# Editing an antibody Fv against a Methylobacterium DUF4926 protein

The covered surface of the target, a DUF4926 domain-containing protein from Methylobacterium, combines strands bearing arginines with loops bearing glutamates and hydrophobic residues. The binder is an antibody Fv, with VH and VL each numbered sequentially. All structures and binding outcomes here are computed, not measured.

Target sequence: MSYDLVRQTHPGAPAVVGARVRHTPTGRLGRVAPAVPGLGALLRVRFEGEVLPCRVDPDSLVFETAALVTLPERRP

Starting design: VH: EVQLQQSGPELVQPGASVKISCKTSGYTFTAKAIHWVKQSHGKSLEWIGGINPGTGETSYKQSFKDKATLTVDKSSSTAYMELNSLTSEDSAVYYCATSFLQYWGQGTLVTVSA VL: DILLTQSPAILSVSPGERVSFSCRASQSIFNTVHWFQQRINGSPRLLIEYASKLQSGIPSRFSGSGSGTDFTLTINSVESEDIADYYCQQDFSYPNTFGSGTKLEIK

The predicted pose of the binder on its target:
């Protein structure tokens, strides 16, 4: 399964398996999990505080800057 | 720095129960799930399950559902795993680790003697 | 459950040699494989996440590659401190599983 539908319907969303992400409404950190059948236009995210992935609205997620590559901070 | 400090080794009789602690420090306890992993001598690592420390929700590998019970105490930032009805096959080193298996405790040796 | 097969069980090399560890998944797991080092009497230590992403603090002689079903961990010039067991692990699907490990010995 892929995130082609999410990329089509939410072109700025962080639809990359393994990407570090932040849930903007809550500030929770996680990583994008692989897509599963029947997911539709949602992302699966394994939040750091959760054992299992959750289904999340792509509009609620942004990329979190990777620790390996340190970029100048961006203002939100 | 993130640290996970586990309770010391246990020597127990068959049929008994044991409760292993995993005290965390260096981060907000509820921010990271706690996973538990078994390593028998001469064998690979085996995921037992994990717990969301904020809600207490657990997930277990099917083979451990009747063997292990995971809990947390938020006030002490400590996760626990209880193993029941011990047999010699439960003799192993048990680890706690944070989400994504990034930080690990030092391990707790459990020896079940006849 | 996704089976991870590591081969060989034991690698025996001389200091300074290049060594590669193999991990094969029973189904495609894309890049969702992670590599761990465990020295004698030590805890597992995360080396590589997502097939190729080196963890902070891990020496650059370690690298990882692969996708789909075949994954490789490489040490380009083995040092004596690299004596350990090496495990691959997947969290593509539940339950999380580990390979059986490869022991690295130095001649």
């Amino acid at each position: 399964m892929s995130y082609d539908l999410v990329r089509q319907t939410h072109p700025g969303a962080p639809a990359v398996v393994g990407a570090r992400v932040r849930h903007t409404p809550t500030g929770r950190l996680g990583r994008v999990a692989p897509a599963v059948p029947g997911l539709g236009a949602l992302l699966r995210v394994r939040f750091e505080g959760e054992v299992l992935p959750c289904r999340v609205d792509p509009d609620s997620l942004v990329f979190e800057t990777a620790a390996l590559v340190t970029l100048p901070e961006r203002r939100p | 720095e993130v640290q996970l400090q586990q309770s010391g080794p246990e020597l127990v009789q068959p049929g008994a129960s044991v409760k292993i602690s995993c005290k965390t420090s260096g981060y907000t306890f509820t921010a990271k799930a706690i996973h538990w992993v078994k390593q028998s001598h001469g064998k690979s690592l085996e995921w037992i399950g994990g717990i969301n420390p904020g809600t207490g929700e657990t997930s277990y590998k099917q083979s451990f559902k009747d063997k292990a019970t995971l809990t947390v105490d938020k006030s002490s930032s400590t996760a626990y795993m209880e193993l029941n009805s011990l047999t010699s096959e439960d003799s192993a080193v048990y680890y706690c680790a944070t989400s994504f298996l990034q930080y690990w405790g030092q391990g707790t040796l459990v020896t079940v003697s006849a | 459950d996704i089976l991870l097969t590591q081969s060989p069980a034991i690698l025996s090399v001389s200091p300074g040699e290049r060594v590669s560890f193999s991990c094969r998944a029973s189904q495609s797991i894309f890049n969702t494989v992670h590599w761990f080092q465990q020295r004698i009497n030590g805890s597992p230590r995360l080396l590589i996440e997502y097939a190729s992403k080196l963890q902070s603090g891990i020496p650059s002689r370690f690298s990882g590659s692969g996708s789909g079903t075949d994954f490789t961990l490489t040490i380009n010039s083995v040092e004596s401190e690299d004596i350990a067991d090496y495990y691959c692990q997947q969290d593509f699907s539940y339950p999380n599983t580990f390979g059986s490990g490869t022991k690295l010995e130095i001649k």

## Trial 1: VL Glu49Trp

VL Glu49, a framework residue, forms a salt bridge with target Arg31. The predicted effect of Glu49Trp on binding is strongly negative, so the starting design remains the working design. The variant yields no reliable bound structure. Losing the charge pair, adding a bulky ring, or both could be responsible.

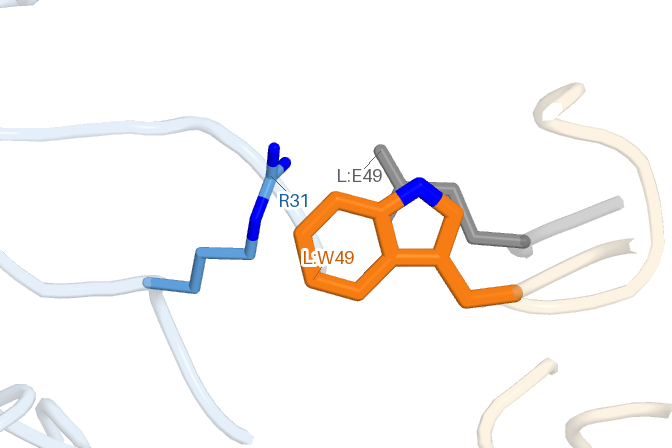
VL Glu49Trp beside target Arg31, with the old side chain gray, the new one orange and target residues blue. These views use one predicted model apiece and draw its polar contacts as dashes; the text counts only contacts that most of the models share.

## Trial 2: VH Ser99Lys

VH Ser99 in CDR-H3 rests against target Glu48 and hydrogen-bonds to its backbone. The Ser99Lys form is predicted to perform far worse than the working design and is dropped. Its placement on the target is uncertain. Lysine might seem a natural partner for glutamate, but this site probably needs a short side chain that fits against the backbone.

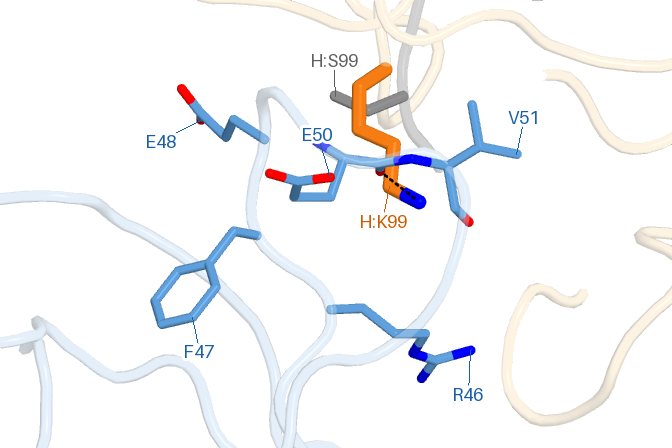
VH Ser99Lys with target Arg46, Phe47, Glu48, Glu50 and Val51.

## Trial 3: VL Tyr94Asp

VL Tyr94 in CDR-L3 hydrogen-bonds to the backbone of target Val51 and lies against target Leu52. Under Tyr94Asp, the modelled interaction is essentially unaffected, and tyrosine stays. Aspartate gives up those contacts for a salt bridge with target Arg46, apparently an even trade.

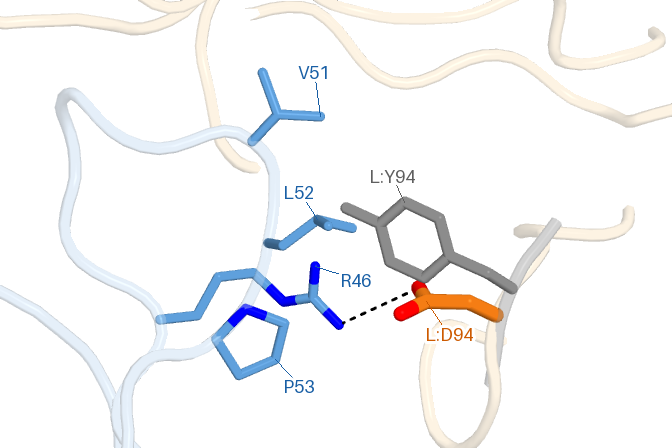
VL Tyr94Asp with target Arg46, Val51, Leu52 and Pro53.

## Trial 4: VH Ala33Arg

VH Ala33 in CDR-H1 shares a backbone hydrogen bond with target Glu48 and nestles against target Gly49, Glu50 and Val51. The binder with Ala33Arg is predicted to underperform the working design by a wide margin and is discarded. No dependable pose emerges. Despite the nearby acids, arginine is probably too large for a spot where the backbones meet.

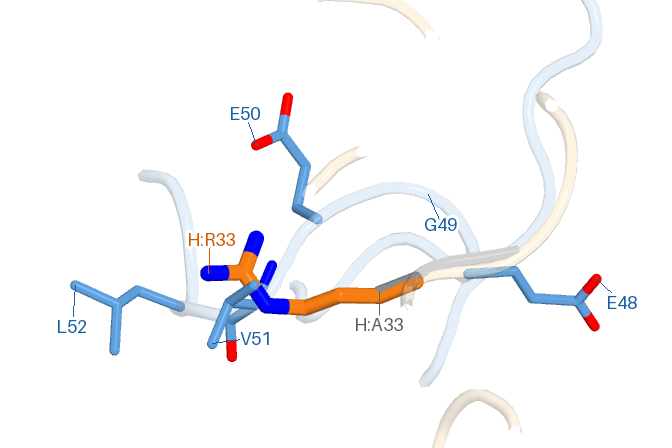
VH Ala33Arg laid onto the earlier design's pose, with target Glu48 through Leu52.

## Trial 5: VL Gln55Ala

VL Gln55 in CDR-L2 makes no persistent contact with the target. The Gln55Ala variant is predicted to bind better and becomes the working design. Alanine does not engage the target either, so the contacts leave this gain unexplained.

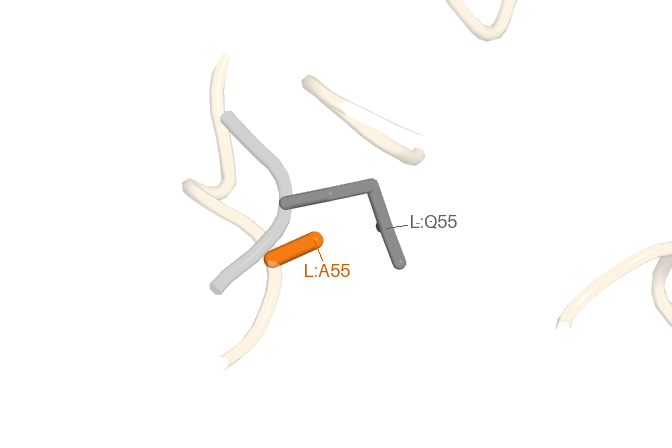
VL Gln55Ala, with no target residue close enough to draw.

## Trial 6: VL Phe92Tyr

VL Phe92 in CDR-L3 sits against target Pro34. Against the working design, Phe92Tyr ties on predicted affinity and is not kept. Tyrosine makes the same contact, suggesting that the ring does the work against proline and the hydroxyl adds little.

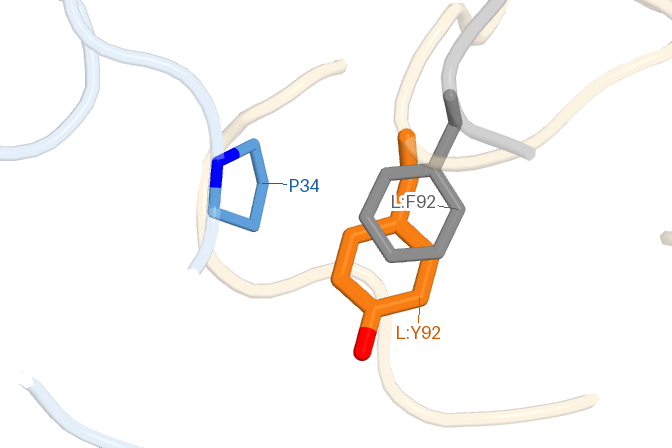
VL Phe92Tyr beside target Pro34.

## Trial 7: VH Glu57Lys

VH Glu57 in CDR-H2 lies near target Glu50, another negative charge. The computed effect of Glu57Lys on binding is positive, and it joins VL Gln55Ala in the working design. Lysine forms no lasting target contact. The benefit therefore more likely comes from relieving repulsion than from making a new bond.

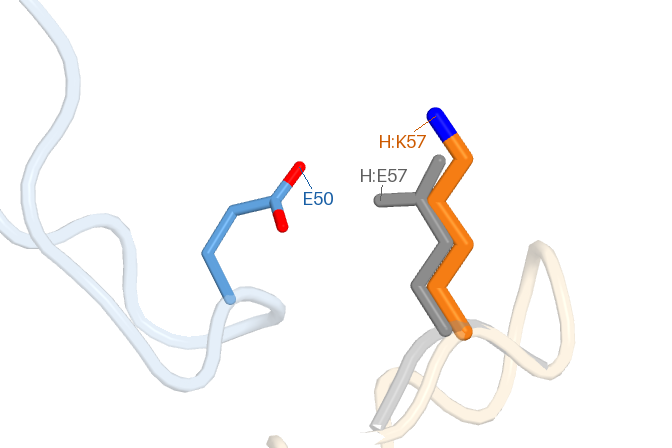
VH Glu57Lys near target Glu50.

## Trial 8: VL Tyr94Asp

In the current working design, VL Tyr94 hydrogen-bonds to target Arg46 and the Val51 backbone, and leans on target Leu52 and Pro53. The Tyr94Asp form is predicted to perform on a par with it, so tyrosine stays.

Aspartate pairs with target Arg46 and still touches Leu52. However, the pose shifts, and VL Asp91 loses both its salt bridge and its packing with Arg46. The new charge pair seems to replace an existing one.

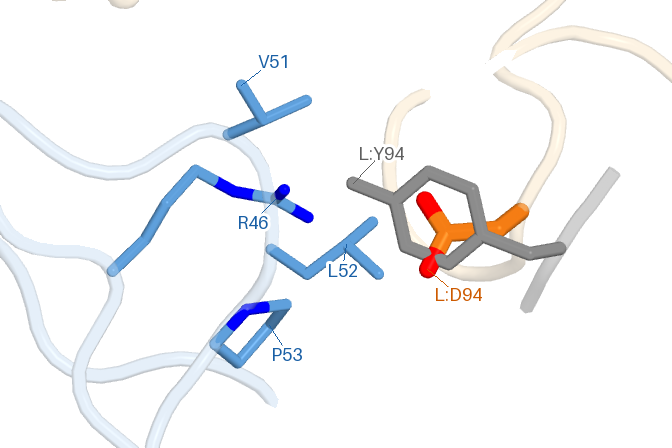
VL Tyr94Asp with target Arg46, Val51, Leu52 and Pro53.

## Trial 9: VH Lys32Arg, VL Lys53Thr and VL Tyr94Trp

VH Lys32 in CDR-H1 forms a salt bridge with target Glu48, and VL Lys53 in CDR-L2 sits near the like-charged target Arg31. VL Tyr94 contacts target Arg46, Val51, Leu52 and Pro53. With all three edits, the modelled interaction is favoured, and the set enters the working design.

VH Arg32 only grazes target Glu48 and Gly49, while VL Thr53 has no stable target contact. VL Trp94 loses the tyrosine's hydrogen bonds but lies against target Arg46, Leu52 and Pro53. Reduced repulsion and a broader ring are both plausible contributors, but no single edit can be credited.

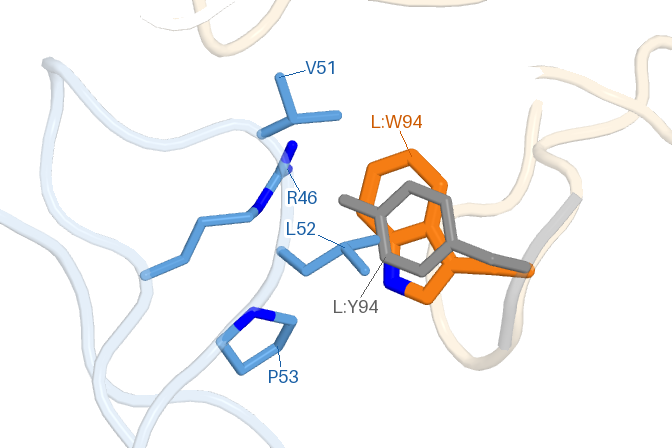
VL Tyr94Trp with target Arg46, Val51, Leu52 and Pro53.

## Trial 10: VH Ala31Ser

VH Ala31 in CDR-H1 makes a backbone-to-backbone hydrogen bond with target Gly49. The binder with Ala31Ser is expected to match the working design, and alanine is retained. Serine preserves the bond, which does not involve the side chain and so probably gains nothing from a hydroxyl.

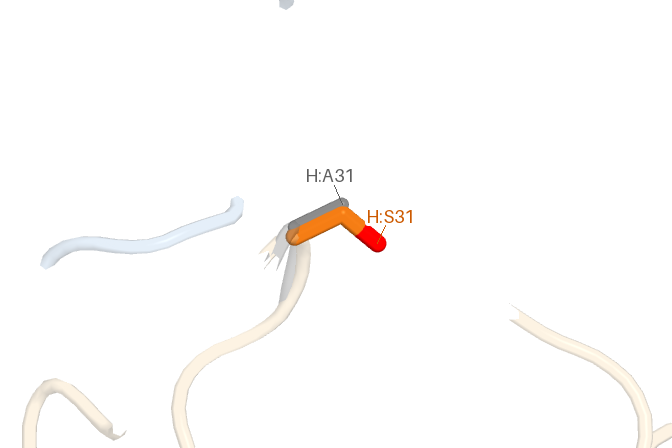
VH Ala31Ser, with no target residue near enough to show.

## Trial 11: VH Arg32Asn

VH Arg32 brushes target Glu48 and Gly49. The Arg32Asn variant is predicted to bind worse and is set aside. Asparagine lightly touches the same residues and target Val69, but the pose moves and VH Ala33 no longer rests on target Glu50. A long, positive side chain may help seat CDR-H1 on this acidic loop even without a salt bridge.

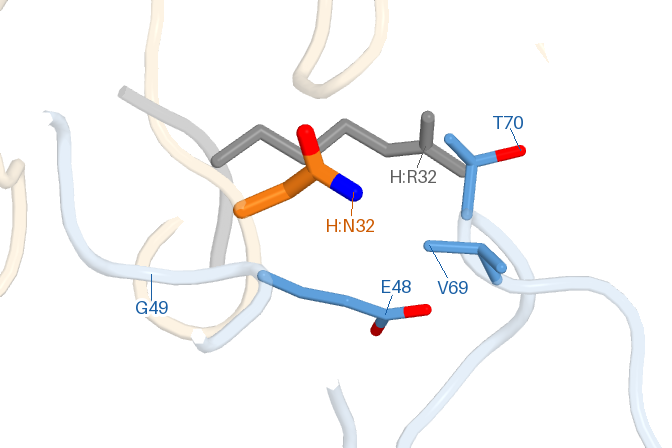
VH Arg32Asn with target Glu48, Gly49, Val69 and Thr70.

## Trial 12: VH Ala31Ser, VL Val33Leu and VL Phe92Tyr

VH Ala31 bonds through its backbone to target Gly49, VL Val33 in CDR-L1 has no regular target contact, and VL Phe92 meets target Pro34. Against the working design, this variant ties on computed affinity, and none of its edits is kept. VH Ser31 and VL Tyr92 preserve the old contacts, and VL Leu33 adds none, consistent with conservative changes leaving the interface intact.

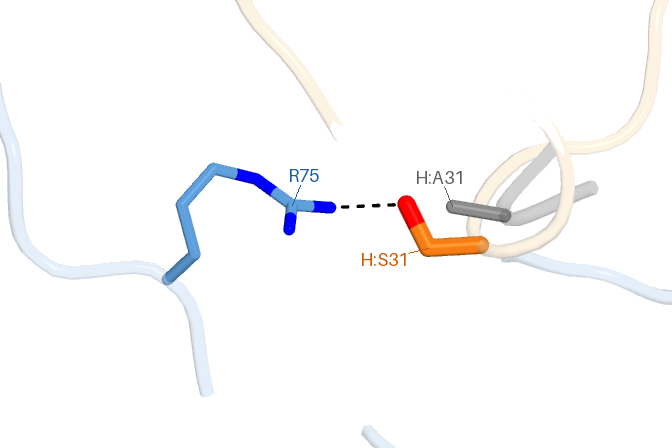
VH Ala31Ser with target Arg75.

## Trial 13: VH Thr30Gly, VH Phe100Trp and VL Glu49Tyr

VH Thr30 in CDR-H1 skims target Gly49, and VH Phe100 in CDR-H3 presses against target Arg31, Arg46 and Glu48. VL Glu49 pairs with target Arg31. The predicted effect of the combined edits is strongly negative, and the working design stands.

No trustworthy complex is obtained. As in trial 1, an aromatic ring replaces the acid at VL 49, which could be enough. Crowding at VH 100 or a more flexible CDR-H1 may also contribute.

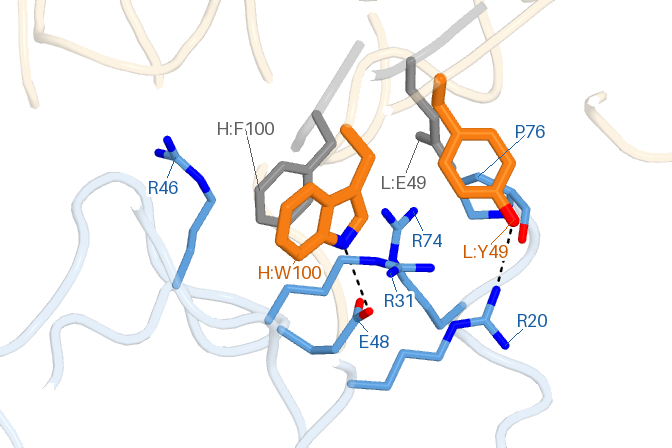
VH Phe100Trp and VL Glu49Tyr with nearby target residues, including Arg31, Arg46 and Glu48.

## Trial 14: VH Arg32Lys, VL Phe30Glu and VL Trp94Asp

VH Arg32 lightly touches target Glu48 and Gly49, VL Phe30 in CDR-L1 rests on target Val17, and VL Trp94 covers target Arg46, Leu52 and Pro53. This form is predicted to perform about as well as the working design and is not adopted.

VH Lys32 regains its salt bridge with target Glu48, while VL Glu30 makes only glancing contact with target Met1, Val17 and Pro34. VL Asp94 pairs with target Arg46, and VL Asp91 again loses that partner. Gains in charge pairing may offset lost packing, though the individual effects cannot be separated.

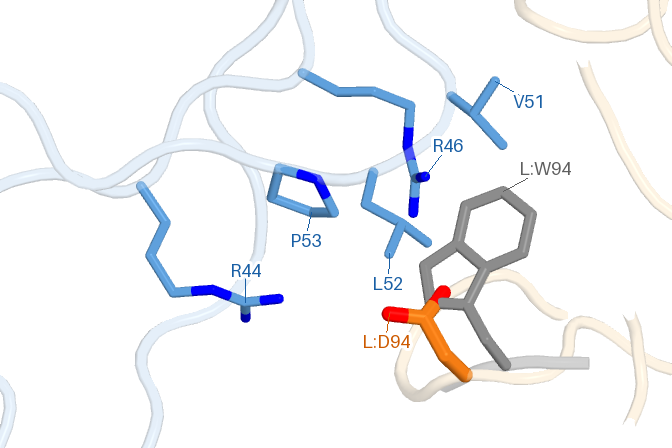
VL Trp94Asp with target Arg44, Arg46, Val51, Leu52 and Pro53.

## Trial 15: VL Phe92Tyr

VL Phe92 still lies against target Pro34, now with VL Trp94 in the same loop. Under Phe92Tyr, the modelled interaction is largely unchanged, so phenylalanine stays. Tyrosine keeps the proline contact, and either ring appears to serve.

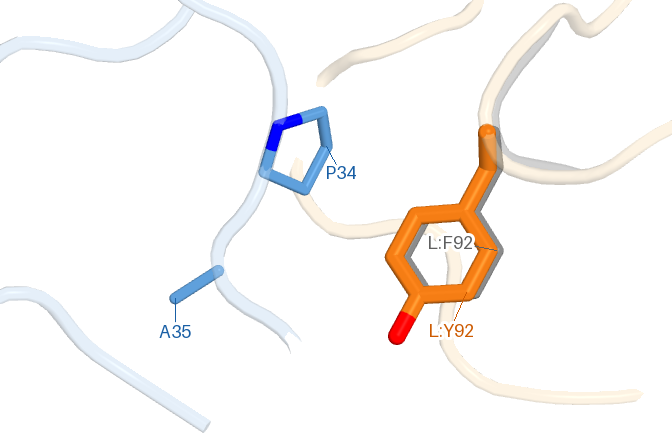
VL Phe92Tyr with target Pro34 and Ala35.

## Trial 16: VH Ala31Val

VH Ala31 holds target Gly49 through a backbone hydrogen bond. The binder with Ala31Val is predicted to match the working design and is not carried forward. The bond survives with a branched, hydrophobic residue, as it does with serine, suggesting that the side chain matters little among those tried.

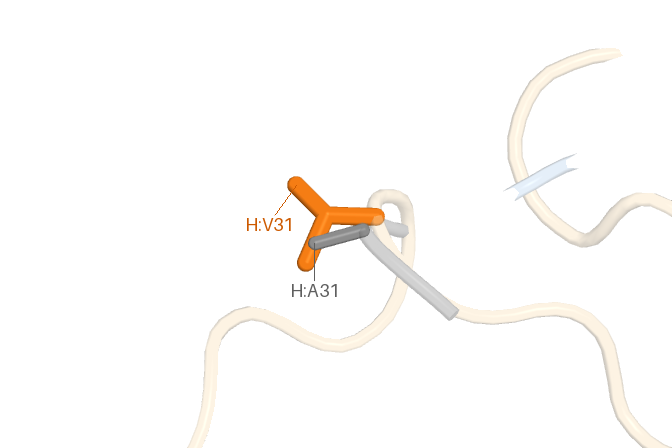
VH Ala31Val, with no target residue within drawing range.

## Trial 17: VH His35Tyr, VH Phe100Tyr and VL Tyr50Trp

VH His35 in CDR-H1 touches target Val51, and VH Phe100 fits against target Arg31, Arg46 and Glu48. VL Tyr50 in CDR-L2 lies on target Gly18 and Arg31. The variant with all three edits is predicted to bind far worse and is rejected. Its bound arrangement is unresolved. Each edit enlarges a side chain already touching the target, so crowding is plausible, but no one edit can be blamed.

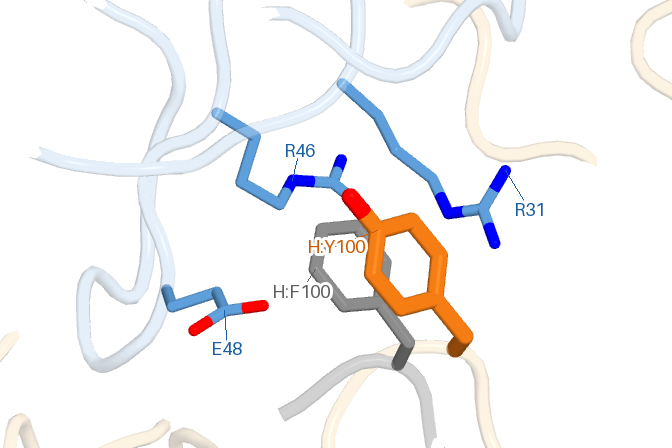
VH Phe100Tyr with target Arg31, Arg46 and Glu48.

## The resulting design

The best design overall is the one from trial 9, carrying VH Lys32Arg and Glu57Lys with VL Lys53Thr, Gln55Ala and Tyr94Trp. It is predicted to bind far better than the starting design, and its interface is modelled with confidence.

Final design: VH: EVQLQQSGPELVQPGASVKISCKTSGYTFTARAIHWVKQSHGKSLEWIGGINPGTGKTSYKQSFKDKATLTVDKSSSTAYMELNSLTSEDSAVYYCATSFLQYWGQGTLVTVSA VL: DILLTQSPAILSVSPGERVSFSCRASQSIFNTVHWFQQRINGSPRLLIEYASTLASGIPSRFSGSGSGTDFTLTINSVESEDIADYYCQQDFSWPNTFGSGTKLEIK

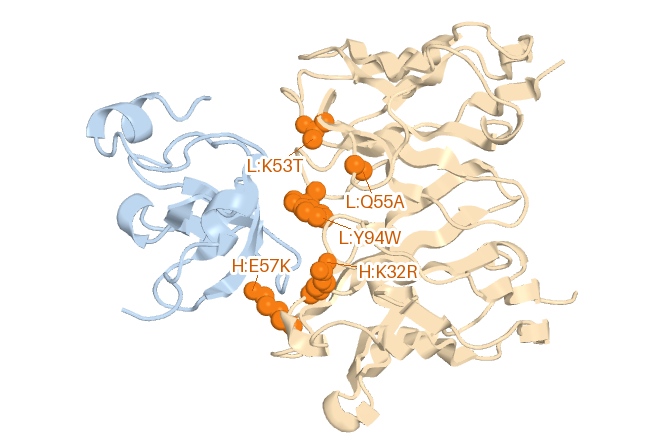
The final complex, with the target pale blue, the binder pale orange and side chains that differ from the start as orange spheres.

## What this target wants

Along the target loop from Glu48 to Val51, the predictions favour a close fit, with small residues at VH 33 and 99 and hydrogen bonds to the target backbone. VH 31 accepts alanine, serine or valine, while VH 32 appears to prefer a long, basic side chain. VH Asn52 bonds to target Gly49 and Glu50, and VH His35, Trp47 and Ser59 surround target Val51, though none of these four is varied alone.

At the target's arginines, the favoured design pairs acids with nearby rings: VL Glu49 and Tyr50 meet Arg31, VL Asp91 and Trp94 meet Arg46, and VH Phe100 touches both. Aromatics also cover the hydrophobic patches, with VL Phe30 on target Val17, phenylalanine or tyrosine at VL 92 on target Pro34, and VL Trp94 on target Leu52 and Pro53. Aspartate at VL 94 is tolerated but brings no predicted gain.

The predictions favour removing like charges at the rim, clearly at VH 57 and possibly at VL 53, and they favour alanine at VL 55 for reasons the contacts do not reveal. They argue against long, basic residues at VH 33 or 99, an aromatic in place of VL Glu49, and enlarging several closely packed side chains at once.